# Fitting a nanobody to the helices and strand edge of a colicin

How can one binder accommodate charged side chains, nonpolar surface and exposed backbone all at once? That was the problem posed by this site on a colicin from Pseudomonadota, where a helical stretch rich in carboxylates lay beside the edge of a β-strand.

The target sequence: MKIPDWLLLALWRSMIGEVYSDIRAVAVSLSEERQLTIRYYLDREPTDFDWESLEVVATNLSAQIGTDKIAHVELECEFSDLPVGKLDFMDGVVYSRREYDMPQ

The starting nanobody: QWQLVESGGGLVQAGGSLRLSCTASGFTISTFTMGWYRQTAGNEREWVAFITRKGRTRYADSVKGRFTISRDNAKNTVYLQMNSLKPEDTAVYYCAALNFVRGGSESDFVYWGQGTPVTVSS

Predicted starting complex, target first:
Amino acid sequence: MKIPDWLLLALWRSMIGEVYSDIRAVAVSLSEERQLTIRYYLDREPTDFDWESLEVVATNLSAQIGTDKIAHVELECEFSDLPVGKLDFMDGVVYSRREYDMPQ
Amino acid sequence: QWQLVESGGGLVQAGGSLRLSCTASGFTISTFTMGWYRQTAGNEREWVAFITRKGRTRYADSVKGRFTISRDNAKNTVYLQMNSLKPEDTAVYYCAALNFVRGGSESDFVYWGQGTPVTVSS
């Protein structure tokens, strides 16, 4: 993972109480220009519910970090049915749903 | 030019109430998460409250139950109702507009107001 520890911790705190079963993974990138991208991978097509959830995560993050640490924020919601090992995690994954050995 | 202008600050006794307003010009707040921060001398700005585009609210632990953020998109204005004020609420209060882009823009993340001072006396 290429994500700095301060961002990783802040993202984890921001997601407490916000993760739900349709989220397969949360991937992030932070560029040298301080552009932050946060992406939900979902197991169904995104709805406005999912976009609002991601907005809340970004809002919680903004409450925790200095506003000079991030210059730009981009949010992405995406359906994927690819195996988890094929998903693009950008600079790192901060949440991954268990998908192996699940009950039928 | 975009601008955020805060108003409603002043001097109030502990236990009292104030309502802060923040009106935007040059842009519409309807697509922004809006928030309030506060700052005392010699310290960093402290987050107080946010309201999302759809009206979901978040508060710092120190103000939960006492402060209420709301928005009126038709008036291009966000409010902070501050009840049960304490001396430790004394600060300059700043309005903020947070830009969460969908689909890859490089717009600035935060737009700041100029601040409105609030003093809570015992």

Residues were numbered sequentially along each chain, with no antibody numbering scheme. All structures and outcomes here were computed rather than measured. Each variant was made from the best design so far, the baseline, and compared with it.

## V101T

We began in the binder's CDR3, where Val101 formed backbone hydrogen bonds with target Val73 and Leu75. The V101T variant gave a gain in predicted affinity and became the baseline.

Threonine kept that pairing and added a side-chain hydrogen bond to the backbone of target Val73, while the backbone of binder Gly103 bonded to target Glu74. These extra bonds may have steadied the loop in this background.

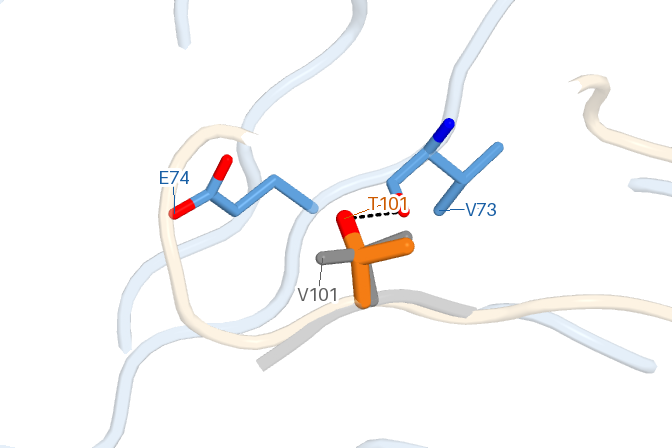
V101T beside target Val73 and Glu74, with the old side chain gray, the new one orange and target residues blue. Dashes in these pictures mark polar contacts in a single prediction; the description keeps to bonds found in a majority of the models.

## R53D/R56M

In CDR2, binder Arg53 formed salt bridges with target Asp48 and Glu55, while binder Arg56 paired with target Glu18 and rested on target Val56. With R53D/R56M in place, the binder was predicted to fall far below the baseline.

Asp53 found no stable partner, Met56 lay against target Glu52, and binder Lys54 lost its contacts. Removing positive charges and adding a negative one probably suited this acidic patch poorly, although the replacements' effects could not be separated.

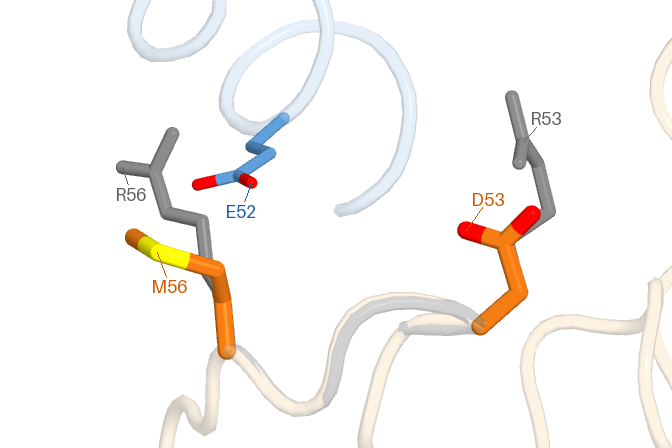
R53D/R56M near target Glu52, with the old binder laid onto the new pose.

## R53W

Here binder Arg53, the partner of target Asp48 and Glu55, was changed alone. Following R53W, the target was expected to be bound less well than by the baseline.

Tryptophan leaned on target Asp48 and hydrogen-bonded to Glu55, and binder Thr52 gained a bond to target Glu52. Apparently these neutral contacts could not make up for the salt bridges.

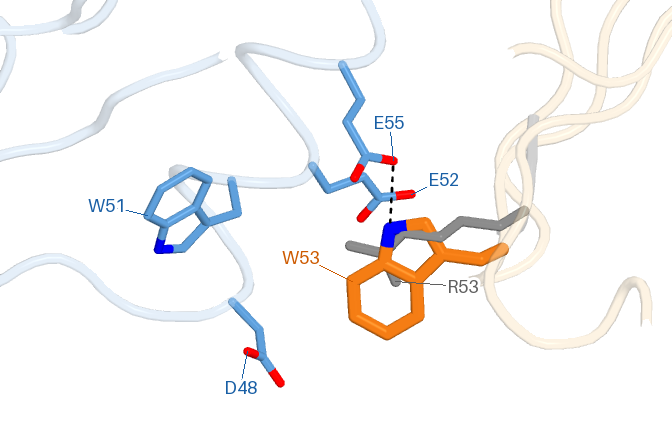
R53W among target Asp48, Trp51, Glu52 and Glu55.

## R53N

Asparagine, small and polar, next replaced the arginine that bridged target Asp48 and Glu55. The binder carrying R53N underperformed the baseline in predicted binding.

Asn53 only grazed target Glu55. With both a large and a small neutral residue falling short, the position seemed to need arginine's combination of reach and charge.

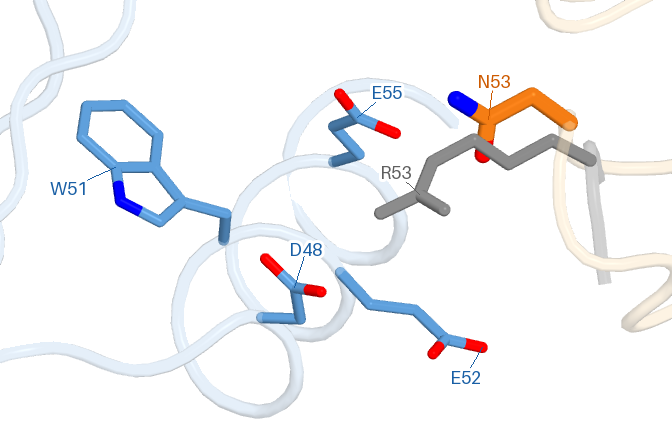
R53N among target Asp48, Trp51, Glu52 and Glu55.

## F100R/T101Y

In CDR3, binder Phe100 lay against target Glu55, Ala58, Thr59, Val73 and Leu75, and binder Thr101 paired with the target strand. The computed change in binding for F100R/T101Y was a large decrease.

The variant could not be placed reliably, leaving no new contacts to interpret. A charge between helix and strand, or a bulky ring at the strand edge, could each have been disruptive.

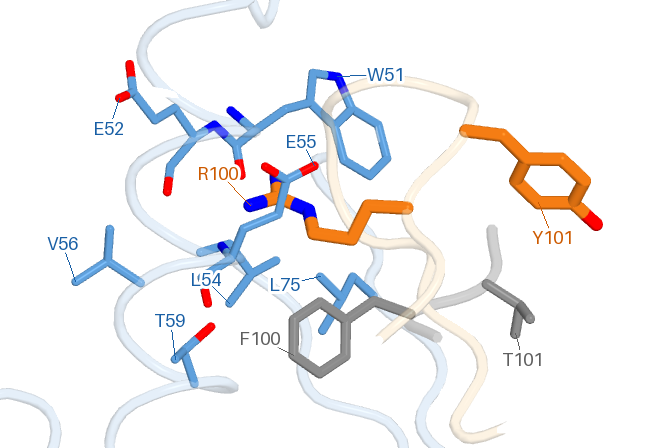
F100R/T101Y laid onto the earlier design's pose, with target Trp51, Glu52, Leu54, Glu55, Val56, Thr59 and Leu75.

## L98K

Binder Leu98, near the start of CDR3, made only glancing contact with target Thr59 and Ser62. The L98K variant gave a large loss in predicted affinity.

Its binding geometry was uncertain, and leucine's sparse contacts did not explain such a drop. Perhaps leucine supported the loop from within, where a charge would be costly to bury.

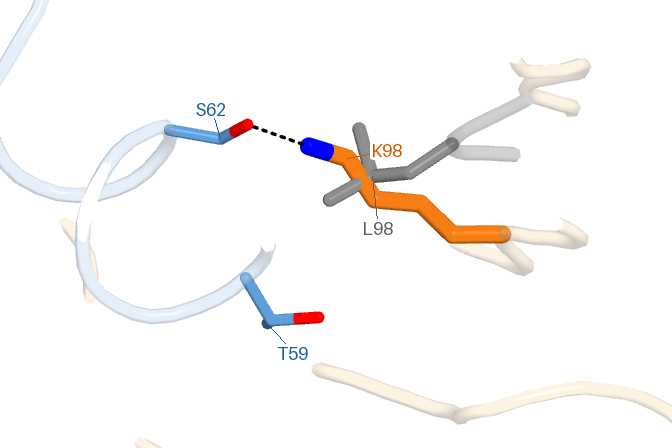
L98K near target Thr59 and Ser62.

## F109A

Further along CDR3, binder Phe109 nestled against target Ser62, Ile70 and Val73, and its backbone paired with target Ala71. With F109A in place, the binder was predicted to underperform the baseline by a wide margin.

Alanine touched only target His72. Binder Thr101 and Glu106 lost hydrogen bonds to the strand, and binder Lys54 lost its salt bridge. The ring probably anchored more of the interface than its immediate surroundings.

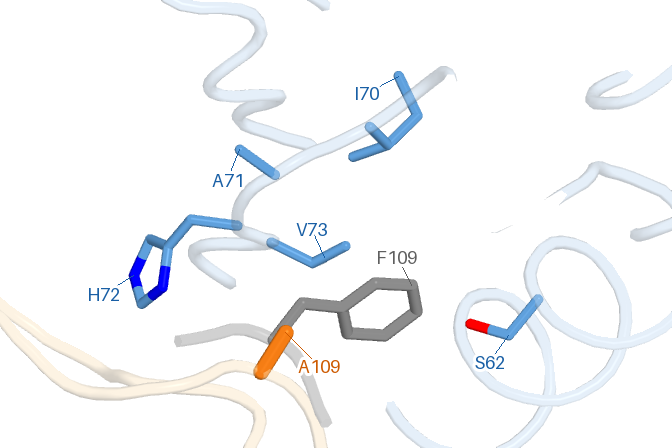
F109A with target Ser62, Ile70, Ala71, His72 and Val73.

## F50M

In CDR2, binder Phe50 covered Thr59, Asn60 and Ala63 on the target helix. Following F50M, the target was expected to be bound far more weakly than by the baseline.

Methionine retained only target Thr59. Over in CDR3, binder Glu106 lost its bond to target His72, and binder Phe109 lost hold of target Ile70 and Ala71. The rigid ring may have helped seat the whole nanobody in a way that a flexible chain could not.

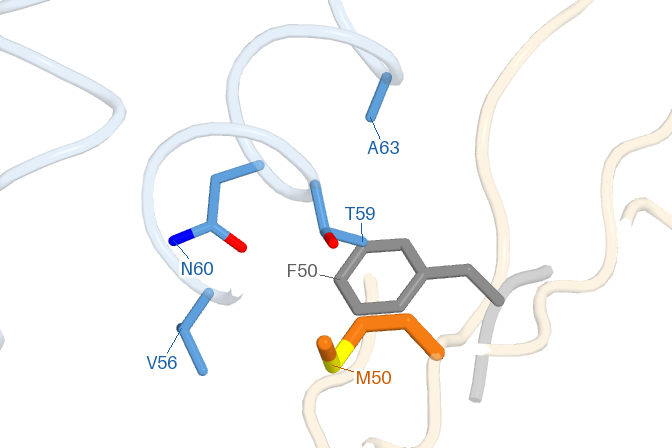
F50M with target Val56, Thr59, Asn60 and Ala63.

## T101N

Binder Thr101 paired with target Val73 and Leu75, its hydroxyl also bonding to the Val73 backbone. The binder carrying T101N roughly matched the baseline in predicted binding, so threonine stayed.

Asparagine reproduced those bonds and also touched target Glu74, without evident benefit. Either small polar side chain seemed compatible with the strand pairing.

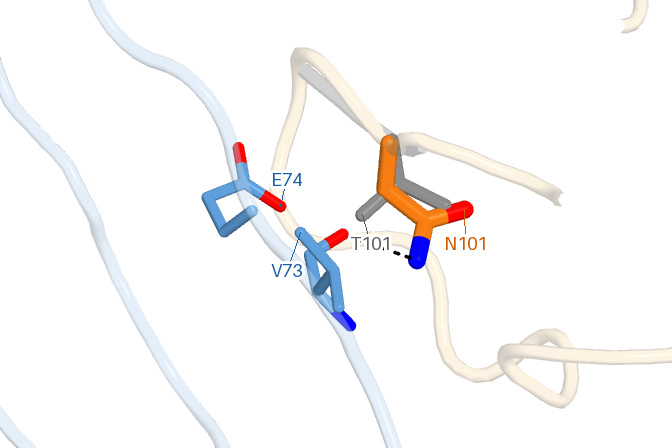
T101N beside target Val73 and Glu74.

## D108E

Binder Asp108, in CDR3, merely brushed target Ala71 and His72. The computed change in binding for D108E was essentially none, and the baseline stood.

Glutamate stayed just as peripheral, which probably explained why its extra length mattered little. Binder Lys54 lost its salt bridge to target Asp48 at no apparent cost.

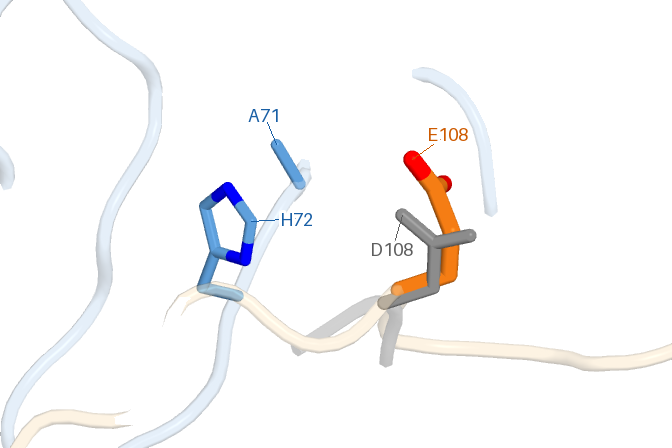
D108E near target Ala71 and His72.

## R102L

Binder Arg102, also in CDR3, rested against target Trp51. The R102L variant gave a loss in predicted affinity.

Leucine touched both Trp51 and Leu75 of the target, and binder Thr52 reached target Glu55. However, binder Glu106 lost its bond to target His72, and binder Phe109 lost contact with target Ile70. A shifted loop, or less positive charge near the acidic helix, may have outweighed the added packing.

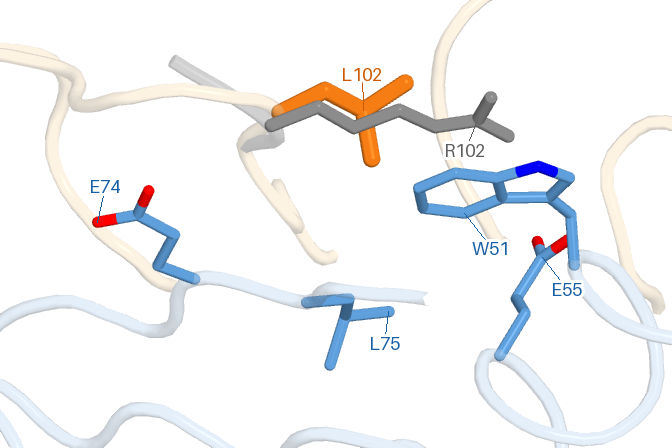
R102L with target Trp51, Glu55, Glu74 and Leu75.

## F109Y

This replacement added a hydroxyl to binder Phe109, the ring lying against target Ser62, Ile70 and Val73. With F109Y in place, the binder was predicted to far outperform the baseline, and it took over that role.

Tyrosine hydrogen-bonded to target Ser62, contacted Ile70, Ala71 and Val73, and kept the backbone pairing. Elsewhere, binder Thr52 gained helix contacts and binder Lys54 lost its salt bridge. The likely advantage was a polar bond added without sacrificing the aromatic anchor.

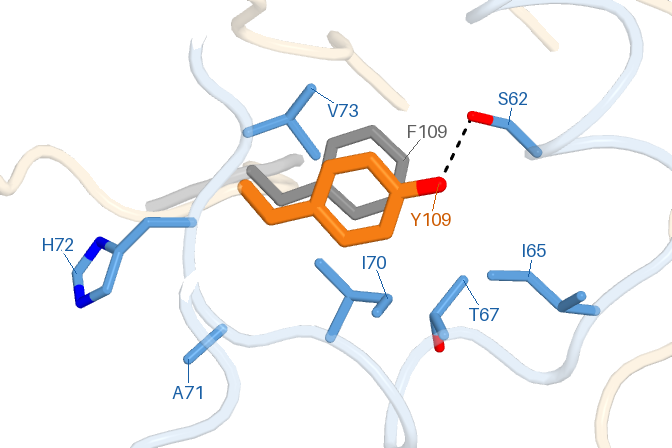
F109Y with target Ser62, Ile65, Thr67, Ile70, Ala71, His72 and Val73.

## T101E/Y109P

Both of these binder positions paired with the target's backbone, Thr101 at Val73 and Leu75, and Tyr109 at Ala71. Following T101E/Y109P, the target was expected to be bound far worse than by the baseline.

No dependable arrangement of the complex emerged. Proline lacks both an aromatic ring and a backbone NH, and glutamate could have been repelled by target Glu74, but neither replacement was tested alone.

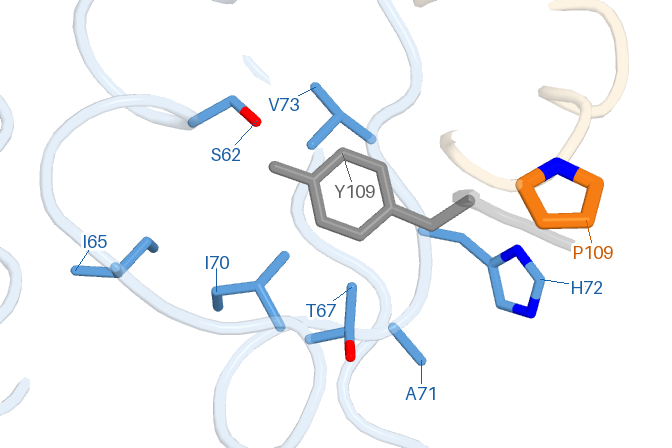
Y109P with target Ser62, Ile65, Thr67, Ile70, Ala71, His72 and Val73.

## T101V

In this baseline, binder Thr101 hydrogen-bonded to target Glu74 as well as Val73 and Leu75. The binder carrying T101V, a return to the starting residue, about equalled the baseline in predicted binding, and threonine was kept.

Valine made only the backbone bonds. The hydroxyl's earlier benefit thus appeared to depend on context, perhaps mattering less once binder Tyr109 secured the loop.

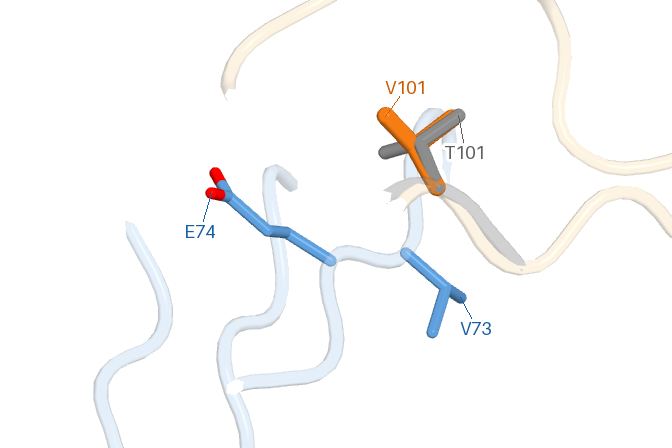
T101V beside target Val73 and Glu74.

## T52N/R58I

Back in CDR2, binder Thr52 touched target Glu55 and Thr59, while binder Arg58 formed a salt bridge with target Glu18 and a hydrogen bond with Asn60. The computed change in binding for T52N/R58I was an increase, and both replacements entered the baseline.

Asn52 hydrogen-bonded to target Glu52, and Ile58 settled against target Thr59. Binder Arg53 and Lys54 gained salt bridges to target Asp48, as did binder Arg102 to target Glu55, although some hydrogen bonds elsewhere disappeared. Better charge pairing across the site may have compensated for the losses, but neither replacement could be credited alone.

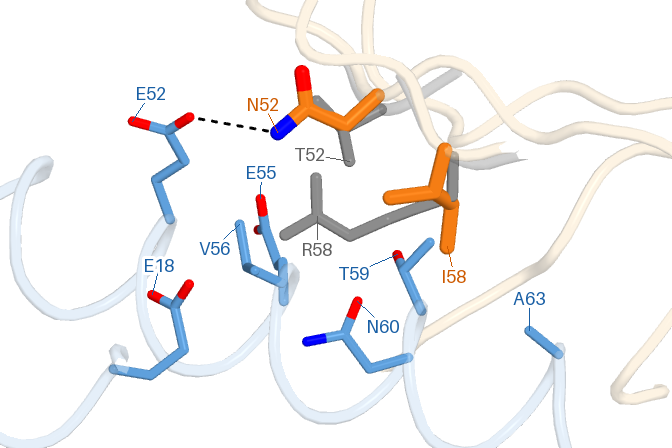
T52N/R58I with target Glu18, Glu52, Glu55, Val56, Thr59, Asn60 and Ala63.

## L98N/E106R

In CDR3, binder Leu98 lightly touched target Ser62, and binder Glu106 skimmed target Gln35 and His72. The L98N/E106R variant gave a large loss in predicted affinity.

Both new side chains remained marginal at the interface, but binder Thr33 lost its hydrogen bond to target Thr59, and binder Phe100 no longer touched that residue. This fitted a structural role for Leu98, although Arg106 could also have contributed.

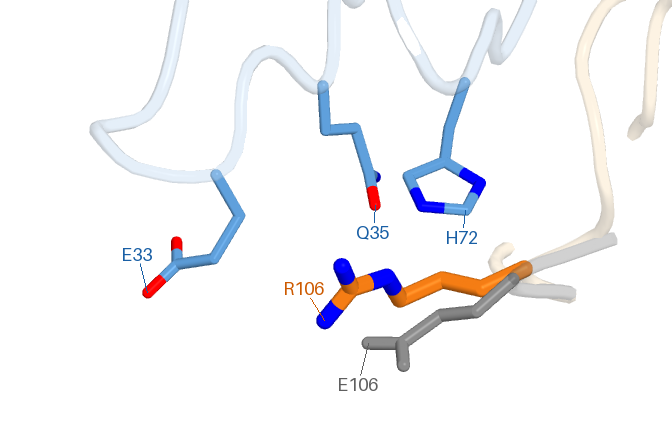
E106R near target Glu33, Gln35 and His72.

## T52N/R58I/V101T/F109Y together

The best design overall carried these four replacements. It was predicted to bind far better than the starting nanobody, and its interface was modelled with confidence.

Its sequence: QWQLVESGGGLVQAGGSLRLSCTASGFTISTFTMGWYRQTAGNEREWVAFINRKGRTIYADSVKGRFTISRDNAKNTVYLQMNSLKPEDTAVYYCAALNFTRGGSESDYVYWGQGTPVTVSS

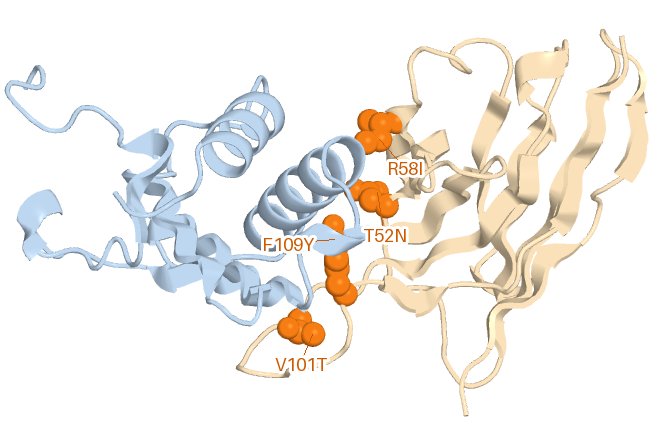
The whole final complex, with the target pale blue, the binder pale orange and side chains that differ from the start as orange spheres.

So what did this target want from a binder? The predictions favored an aromatic core, with binder Phe50 on the helix and Tyr109 lying against target Ile70 and Val73 while bonding to Ser62. Binder Phe100 spanned helix and strand, though it was never varied alone. Along the strand edge, backbone pairing appeared to matter most, with threonine, asparagine or, in the Tyr109 background, valine serving comparably at binder position 101.

Facing the target's acids, the predictions favored long, positive side chains, most clearly binder Arg53 and probably Arg102, accompanied by Lys54 and Arg56. Not every salt bridge was needed, since polar Asn52 with nonpolar Ile58 was preferred to the binder's original pair.

The predictions argued against neutral or acidic residues at binder position 53, against removing the rings at 50 and 109, and, more tentatively, against polar or charged replacements for Leu98, however little that leucine touched the target.